# Nanobody swaps against the I10/Y14/W73 face of isochorismatase

The site on isochorismatase asks a binder to do two jobs at once. Part of it is greasy and aromatic, which rewards apolar side chains, but that surface is edged with acidic residues and exposed backbone, which reward polar groups and positive charge. A nanobody has to cover the first without leaving the second unsatisfied.

All structures and outcomes described here were computed by a prediction model; none was measured, and whether any of these designs binds is unknown.

Target, isochorismatase (possibly one domain of it): MSQGKLIYDIADFYAEIAAILRITTEELAEFESPQEAGVDSVRLLTLSEKWRKRGIDVSFMELAERPGFTAWWELLSARMPVTECEHP

Starting nanobody: QVQLQESGGGLVQPGGSLRLSCAASGLTFGLNGFSWYRQAPGKERELVATTDNATGTPQYADSVKGRFTISRDNAKNTVSLQMNSLKPEDTAVYYCNLFVLGRGSAQRYWGQGTQVTVSS

Numbering runs straight along each chain, so it does not follow an antibody numbering scheme. On the target, I10, Y14 and W73 supply much of the apolar surface, while E26, E30 and E74 are among the acids nearby. The nanobody reaches them with its three variable loops (CDR1, CDR2 and CDR3) and a few framework residues.

## L31→Y, T50→M, D52→Q

This variant changed L31 in CDR1 and T50 and D52 in CDR2, and was predicted to diminish binding severely. The best design so far therefore remained the starting one. There, L31 lay against the target's I10 and W73, T50 touched I7, and D52 touched I10 while hydrogen bonding to W73 and S77. The model could not place the variant reliably. D52→Q removed a negative charge from a well-used polar position, which may have contributed, but the three swaps cannot be separated.

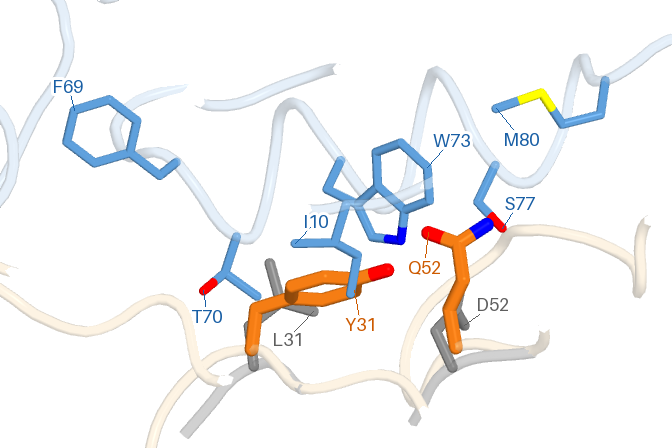
Close-up of L31→Y and D52→Q laid onto the earlier design's pose, with the old side chains gray, the new ones orange and target residues including I10, W73 and S77 blue. Here and below, any dashes link polar atoms that lie close in one sampled model; some don't hold up in repeat predictions, and the text doesn't count them.

## T55→V, Q59→F, R108→N

With two swaps in CDR2 and one in CDR3, this variant strongly underperformed in silico and was not kept. T55 had hydrogen bonded to the target's S77, and Q59 had bonded to the backbone of Y8 while resting on I7. R108 made only slight contact with A11. No trustworthy pose emerged. Valine and phenylalanine side chains cannot hydrogen bond, so the loss of polar partners is a plausible cause.

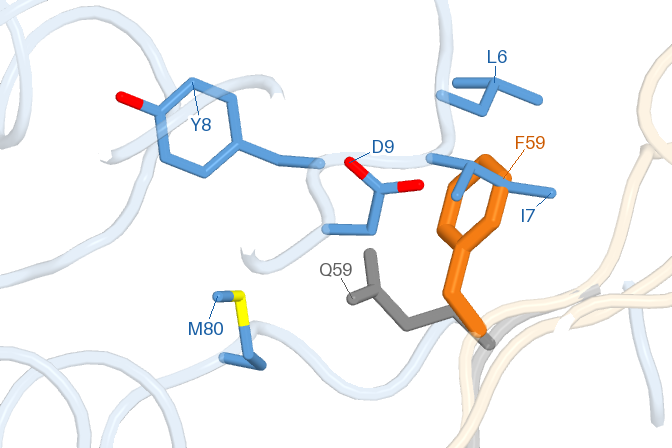
Close-up of Q59→F laid onto the earlier design's pose, with target residues including I7, Y8 and D9.

## G33→S, G104→R

One swap fell in CDR1 and the other in CDR3, and together they were predicted to boost binding. Both were carried forward. S33 still only grazed the target's I10, as G33 had. R104 changed more: it hydrogen bonded to the backbone of E30 and formed a salt bridge with E32, where G104 had merely skimmed A29 and E30. Opposite charges probably helped in this pose, though the swaps were not tested apart. Elsewhere, L101 gained contact with I10, D52 lost its hydrogen bond to S77, and F99 lost Y14.

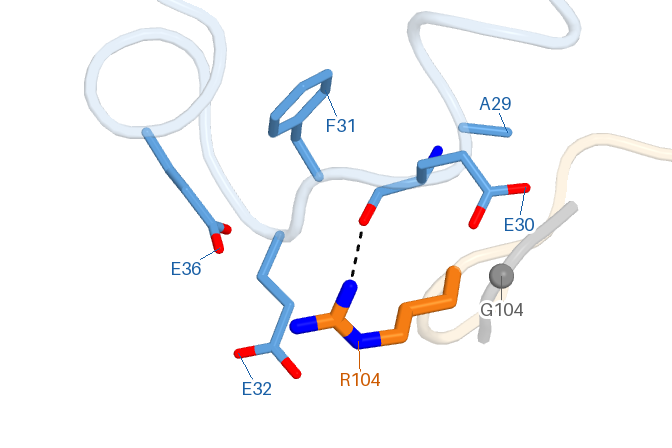
Close-up of G104→R, with target residues including A29, E30 and E32.

## S33→A, L101→Y, R104→G

This variant altered CDR1 once and CDR3 twice, returning position 104 to glycine. It outperformed the best design so far in silico and replaced it. L101 had rested on the target's I10 and Y14. Y101 instead lay against Y14, T25 and A29, and its side chain hydrogen bonded to the backbone of L28 and A29. Tyrosine can offer both an aromatic ring and a polar hydroxyl, which likely suited this mixed surface.

The whole pose shifted, so credit stays shared. R104's salt bridge went, but the backbones of R103 and G104 each hydrogen bonded to that of A29. L31 exchanged W73 for Y14, and T55 exchanged S77 and A78 for E74. A33 still grazed I10.

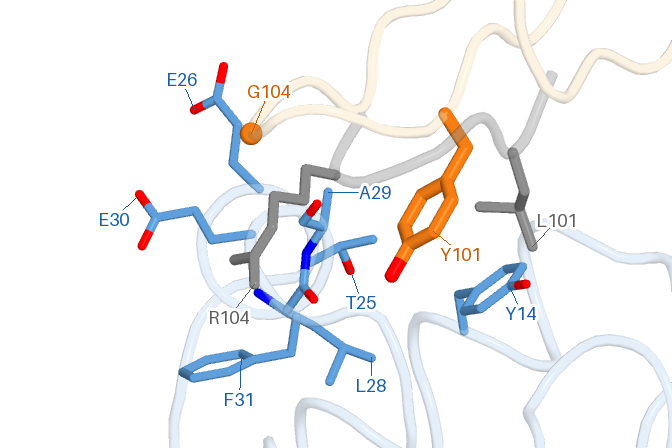
Close-up of L101→Y and R104→G, with target residues including Y14, T25, L28 and A29.

## T50→V, F99→Q, G104→R

Here one CDR2 and two CDR3 positions changed, and predicted binding was far weaker. The best design so far was retained. In it, T50 only brushed the target's I7 and D9, F99 sat on I10 and A11, and the G104 backbone bonded to that of A29. The model found no dependable arrangement for the variant. Replacing an aromatic ring with a polar amide on an apolar patch is one likely problem. Arginine at 104 had appeared in a favored variant earlier, but in a different pose and with L101 beside it.

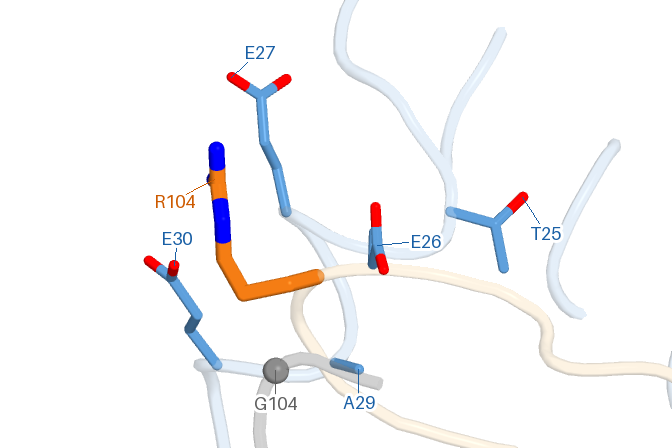
Close-up of G104→R laid onto the earlier design's pose, with target residues including E26, A29 and E30.

## L31→V, S105→I, R108→K

With one swap in CDR1 and two in CDR3, this variant was predicted to be advantageous, and all three were carried forward. V31 kept L31's contacts with the target's I10 and Y14, and I105 grazed E26 and A29 just as S105 had. K108 gave up R108's salt bridge with D9 and only skimmed A11. Away from the swaps, D62 gained a hydrogen bond to T83 and F99 regained Y14. The direct contacts of the new residues do not explain the gain.

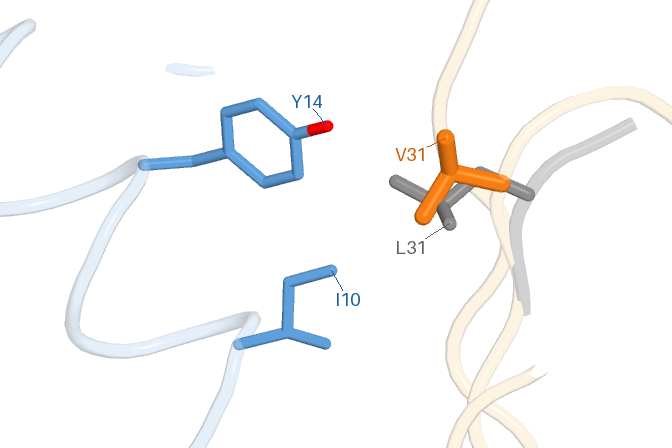
Close-up of L31→V, with target residues I10 and Y14.

## Y101→I, K108→S

Both of these swaps were in CDR3, and predicted binding was weaker, so neither was kept. I101 still touched the target's Y14 and A29, but lost T25 and both hydrogen bonds to the backbone of L28 and A29. K108 had only skimmed A11, and S108 made no lasting contact. The likely cost was isoleucine's inability to replace tyrosine's polar group. F99 also lost Y14, and D62 lost its bond to T83, while K65 gained contact with T83.

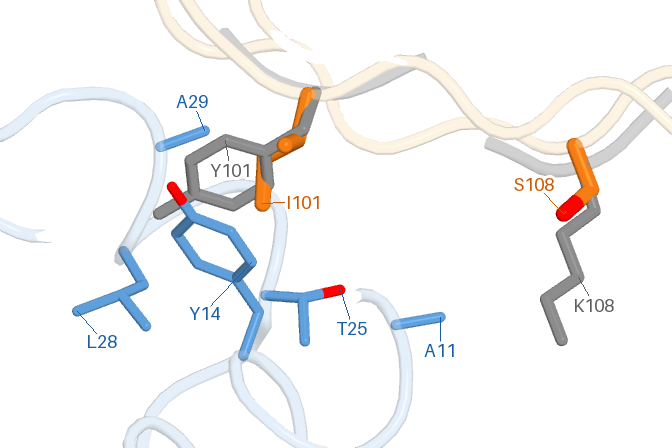
Close-up of Y101→I and K108→S, with target residues including Y14, T25, L28 and A29.

## Y101→R, A106→R

Two arginines entered CDR3 in this variant, which was predicted to be highly damaging. The best design so far stood. Y101 had its ring on the target's Y14, T25 and A29, while small A106 rested on T25 and E26. No convincing pose was returned, despite the acid near position 106. Arginine's much greater size may not have fitted where alanine did, but the two swaps cannot be told apart.

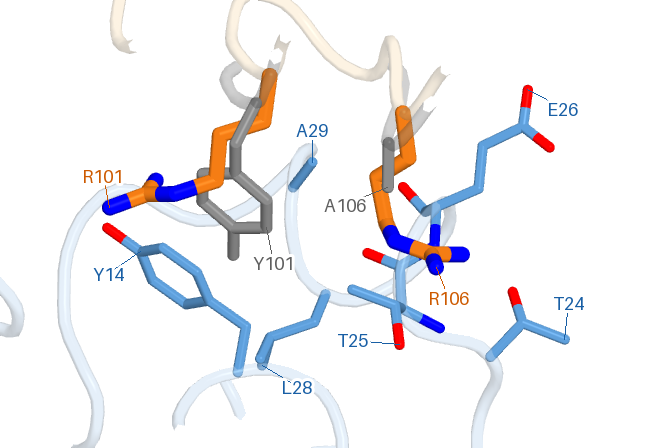
Close-up of Y101→R and A106→R laid onto the earlier design's pose, with target residues including Y14, T25, E26 and A29.

## V31→L, A54→G, Y101→I

This variant touched all three CDRs, and it underperformed in silico by a wide margin. None of its swaps was kept. L31 actually gained the target's T70 and W73 while keeping I10 and Y14. A54 had grazed I10, T70, W73 and E74, and G54 had no steady contact. I101 again lacked the hydrogen bonds to L28 and A29, and contacts from D62 to T83 and from F99 to Y14 disappeared. The added leucine contacts evidently did not compensate, perhaps because polar ones were lost.

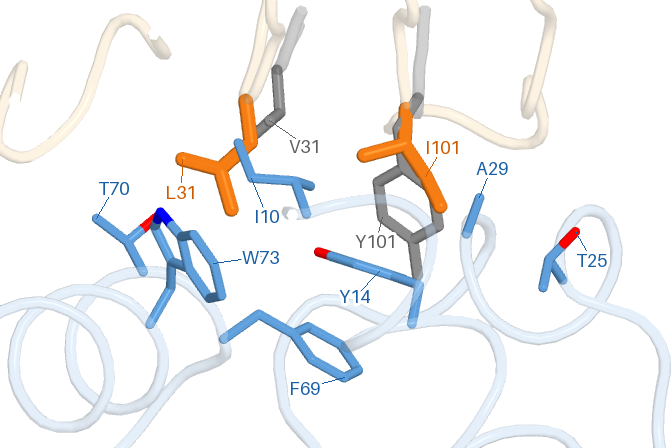
Close-up of V31→L and Y101→I, with target residues including I10, Y14, A29 and W73.

## Y101→L, I105→S

Both changes lay in CDR3, and the variant was predicted to diminish binding greatly. The best design so far was unchanged. L101 held on to the target's Y14 and A29 but lost T25 and the hydrogen bonds to the backbone of L28 and A29. S105 grazed E26 and A29 exactly as I105 had. The R103 backbone also lost its bond to A29, though T55 gained S77. Leucine's lack of a polar group probably mattered here.

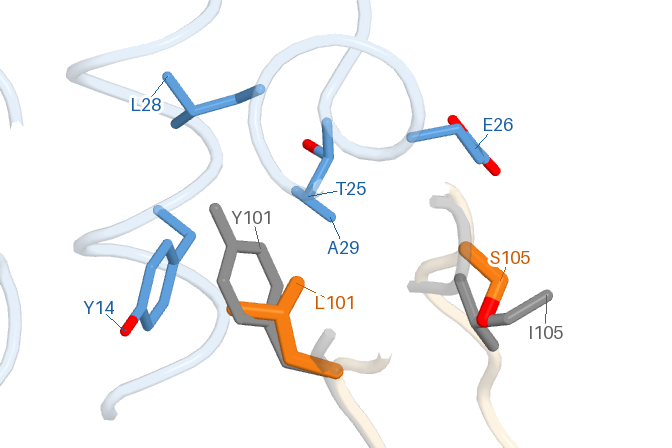
Close-up of Y101→L and I105→S, with target residues including Y14, T25, L28 and A29.

## V31→L, R103→Y, G104→T

One CDR1 swap joined two neighboring CDR3 swaps, and predicted binding was far weaker, leaving the best design so far in place. V31 had rested on the target's I10 and Y14, while R103 and G104 had used their backbones to bond with A29. The variant had no pose worth trusting. Bulkier side chains at 103 or 104 may have disturbed that close backbone pairing, but this cannot be isolated.

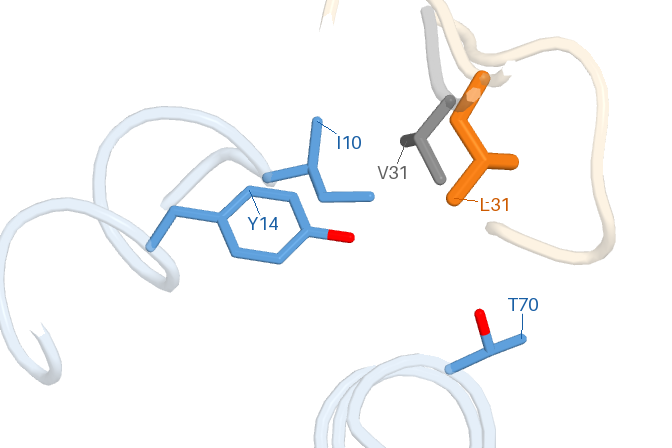
Close-up of V31→L laid onto the earlier design's pose, with target residues I10, Y14 and T70.

## D52→V, G104→Y

This variant paired a CDR2 swap with one in CDR3 and was predicted to be severely damaging. It was set aside. D52 had touched the target's I10 and hydrogen bonded to W73, and the G104 backbone had bonded to A29. The model could not settle on a pose. Valine's side chain cannot hydrogen bond, so D52's link to W73 would be lost. Tyrosine's bulk at 104 is an equally possible culprit.

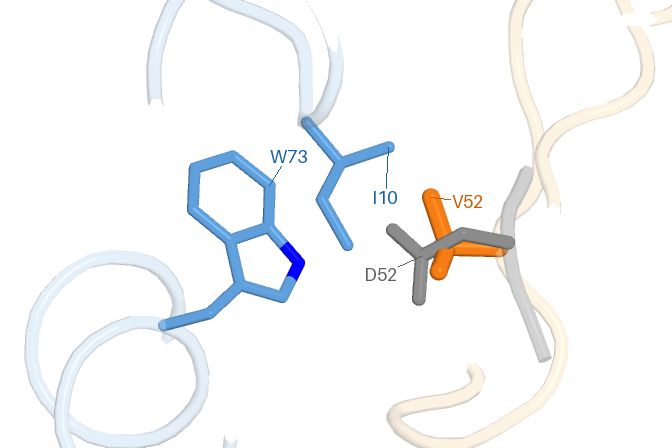
Close-up of D52→V laid onto the earlier design's pose, with target residues I10 and W73.

## A33→L, T55→L, R103→N

With a swap in each CDR, this variant strongly underperformed in silico, and nothing was carried forward. A33 had grazed the target's I10, T55 had rested on E74, and the R103 backbone had bonded to A29. No reliable interface was predicted. An apolar leucine facing acidic E74 looks like a poor match, though the other swaps may have done as much harm.

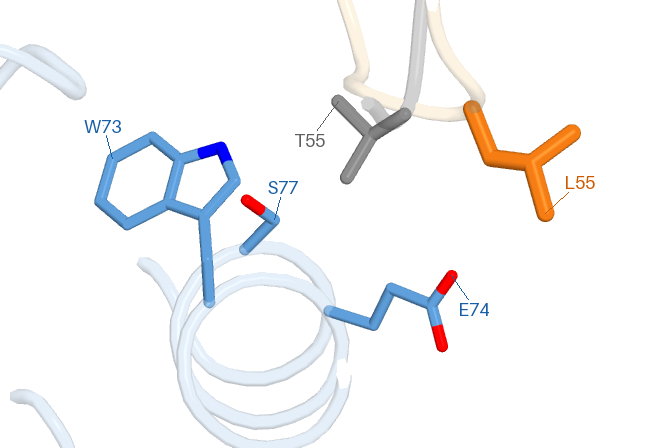
Close-up of T55→L laid onto the earlier design's pose, with target residues W73, E74 and S77.

## Y101→V, G104→D

Both swaps fell in CDR3, and the predicted loss of binding was large. The best design so far survived. Y101 had combined contact with the target's Y14, T25 and A29 with hydrogen bonds to the backbone of L28 and A29, and G104 had paired with A29 by backbone. The variant's pose was too uncertain to read. Aspartate would bring negative charge toward an acidic stretch, a probable source of repulsion.

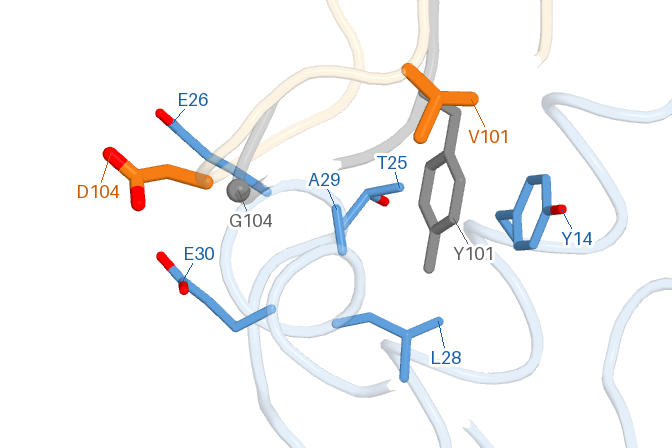
Close-up of Y101→V and G104→D laid onto the earlier design's pose, with target residues including Y14, E26, A29 and E30.

## V31→L, Y101→I, Q107→N

This variant changed CDR1 once and CDR3 twice, and was predicted to bind much more weakly. Its swaps were dropped. L31 matched V31's contacts with the target's I10 and Y14, and position 107 had no steady contact before or after. I101 kept Y14 and A29 but lost T25 and the hydrogen bonds to L28 and A29, again consistent with the loss of a polar group. D52 traded I10 for W73 contact, and D62 and K65 both lost their bonds to T83.

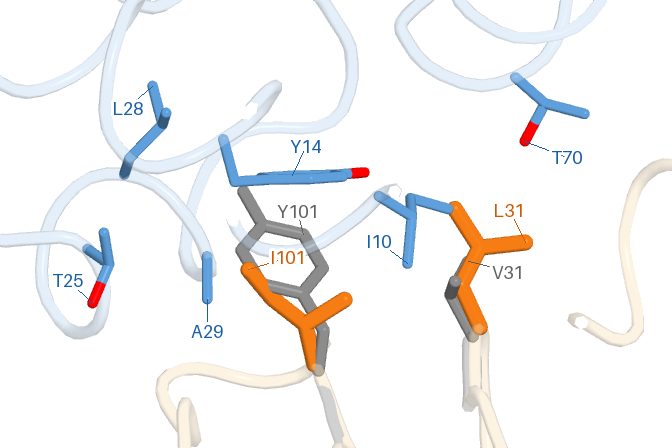
Close-up of V31→L and Y101→I, with target residues including I10, Y14, L28 and A29.

## Y101→Q, R103→K, G104→D

Three neighboring CDR3 positions changed together, and the result was predicted to be highly damaging. The best design so far held. All three had met the target around A29: Y101 through its side chain, R103 and G104 through their backbones. No credible pose replaced that arrangement. Glutamine is polar but has no aromatic ring, so it could not fully stand in for tyrosine; the aspartate may also have been repelled by nearby acids.

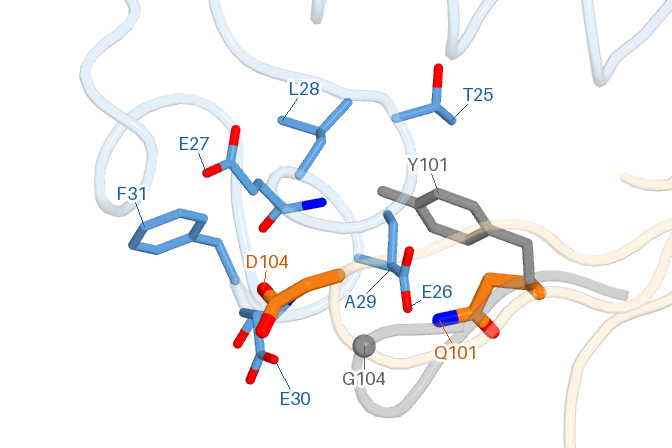
Close-up of Y101→Q and G104→D laid onto the earlier design's pose, with target residues including E26, L28, A29 and E30.

## Q59→I, Y101→M

One swap in CDR2 and one in CDR3 gave weaker predicted binding, and neither was kept. I59 still rested on the target's I7 but lost Q59's hydrogen bond to the backbone of Y8. M101 touched Y14, L28 and A29, yet made neither of Y101's hydrogen bonds. Apolar contact was largely preserved at both positions, so the missing polar contacts are the likelier explanation.

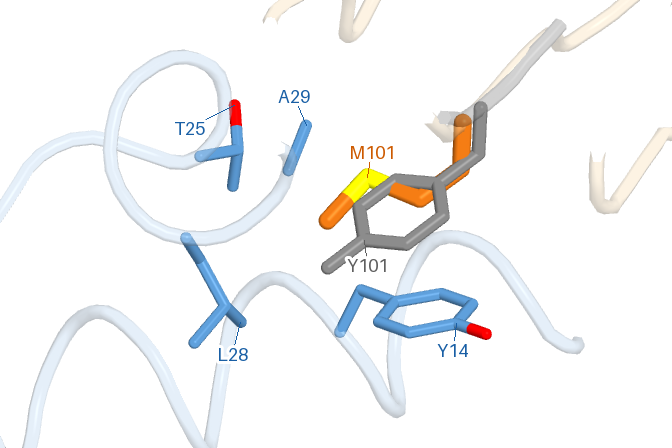
Close-up of Y101→M, with target residues Y14, T25, L28 and A29.

## T50→S, F99→W, A106→H

This variant changed CDR2 once and CDR3 twice, and it underperformed in silico by a large margin. The best design so far stayed. W99 kept the target's I10, A11 and Y14, H106 kept T25 and E26, and S50 still grazed D9 but not I7. Elsewhere, K65 lost its hydrogen bond to T83 and Y101 lost the one to L28. These modest changes do not fully account for so large a drop.

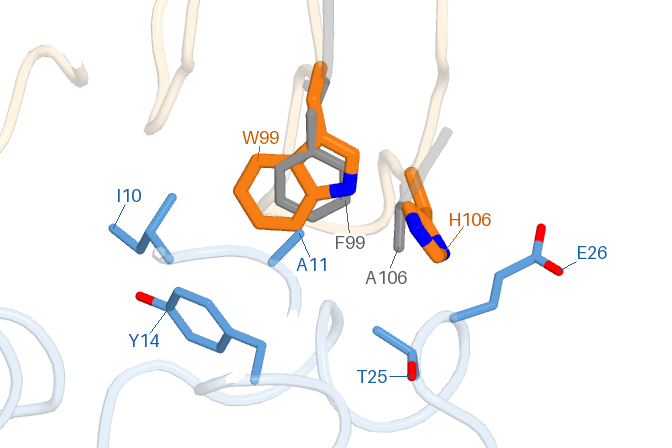
Close-up of F99→W and A106→H, with target residues including I10, Y14, T25 and E26.

## V31→I, T55→R

This pair, in CDR1 and CDR2, was predicted to be tolerated, with binding about level. With no clear gain, it was not carried forward. R55 added a salt bridge to the target's E74, but I31 only grazed I10, Y14 and T70. T57 gained contact with S77, including a hydrogen bond from its backbone. Q59 switched its hydrogen bond from the backbone of Y8 to that of S77, and D52 lost I10. The new charge pairing was probably offset by contacts lost elsewhere.

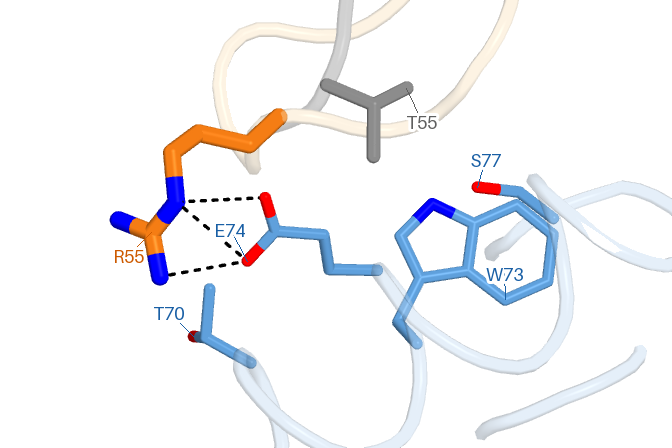
Close-up of T55→R, with target residues including W73, E74 and S77.

## The best design overall

The overall best was the variant that introduced V31, I105 and K108, built on the earlier A33 and Y101 swaps, with G104 as in the start. Its predicted binding was far stronger than the starting design's, and its modelled interface was confident.

Final nanobody: QVQLQESGGGLVQPGGSLRLSCAASGLTFGVNAFSWYRQAPGKERELVATTDNATGTPQYADSVKGRFTISRDNAKNTVSLQMNSLKPEDTAVYYCNLFVYGRGIAQKYWGQGTQVTVSS

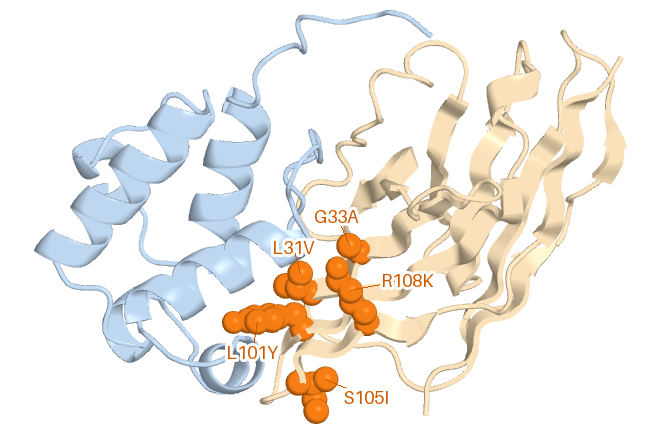
The whole final complex, with the target pale blue, the binder pale orange and the side chains that differ from the start shown as orange spheres.

## What this target wants from a binder

The predictions favor tyrosine at 101 most consistently. It covers the target's Y14, T25 and A29 while bonding to the backbone of L28 and A29. Isoleucine, leucine, valine, methionine, glutamine and arginine all appeared in weaker variants, always alongside another swap. The safest reading is that this position needs both an aromatic ring and a polar group.

Beside it, the predictions favor keeping R103 and G104, whose backbones pair with A29. Arginine at 104 accompanied a gain in an early pose but a large loss later, so its value depends on context. Threonine, tyrosine and aspartate there appeared only in much weaker variants. Small A106 also seems worth keeping, since arginine and histidine both accompanied large losses.

For the apolar patch, F99 should stay aromatic and apolar. Glutamine and even tryptophan came with large predicted losses, though neither was tested alone. At 31, a compact apolar side chain suits I10 and Y14. Valine was in the best design, isoleucine was tolerated alongside T55→R, and returning to leucine never helped in the combinations tried.

In CDR2, D52 and Q59 are best left polar, to reach W73 and the backbone of Y8. T55 can apparently become arginine opposite E74, but its valine and leucine variants fared badly. Framework residues L47, D62 and K65 also support the interface, touching I7 or the T83 region, and were never swapped.

The main things to avoid are trading hydrogen-bonding side chains for purely apolar ones, adding bulk where the CDR3 backbone meets A29, and placing negative charge near E26 and E30. Most swaps were tested in company, so these remain predicted preferences rather than proven rules.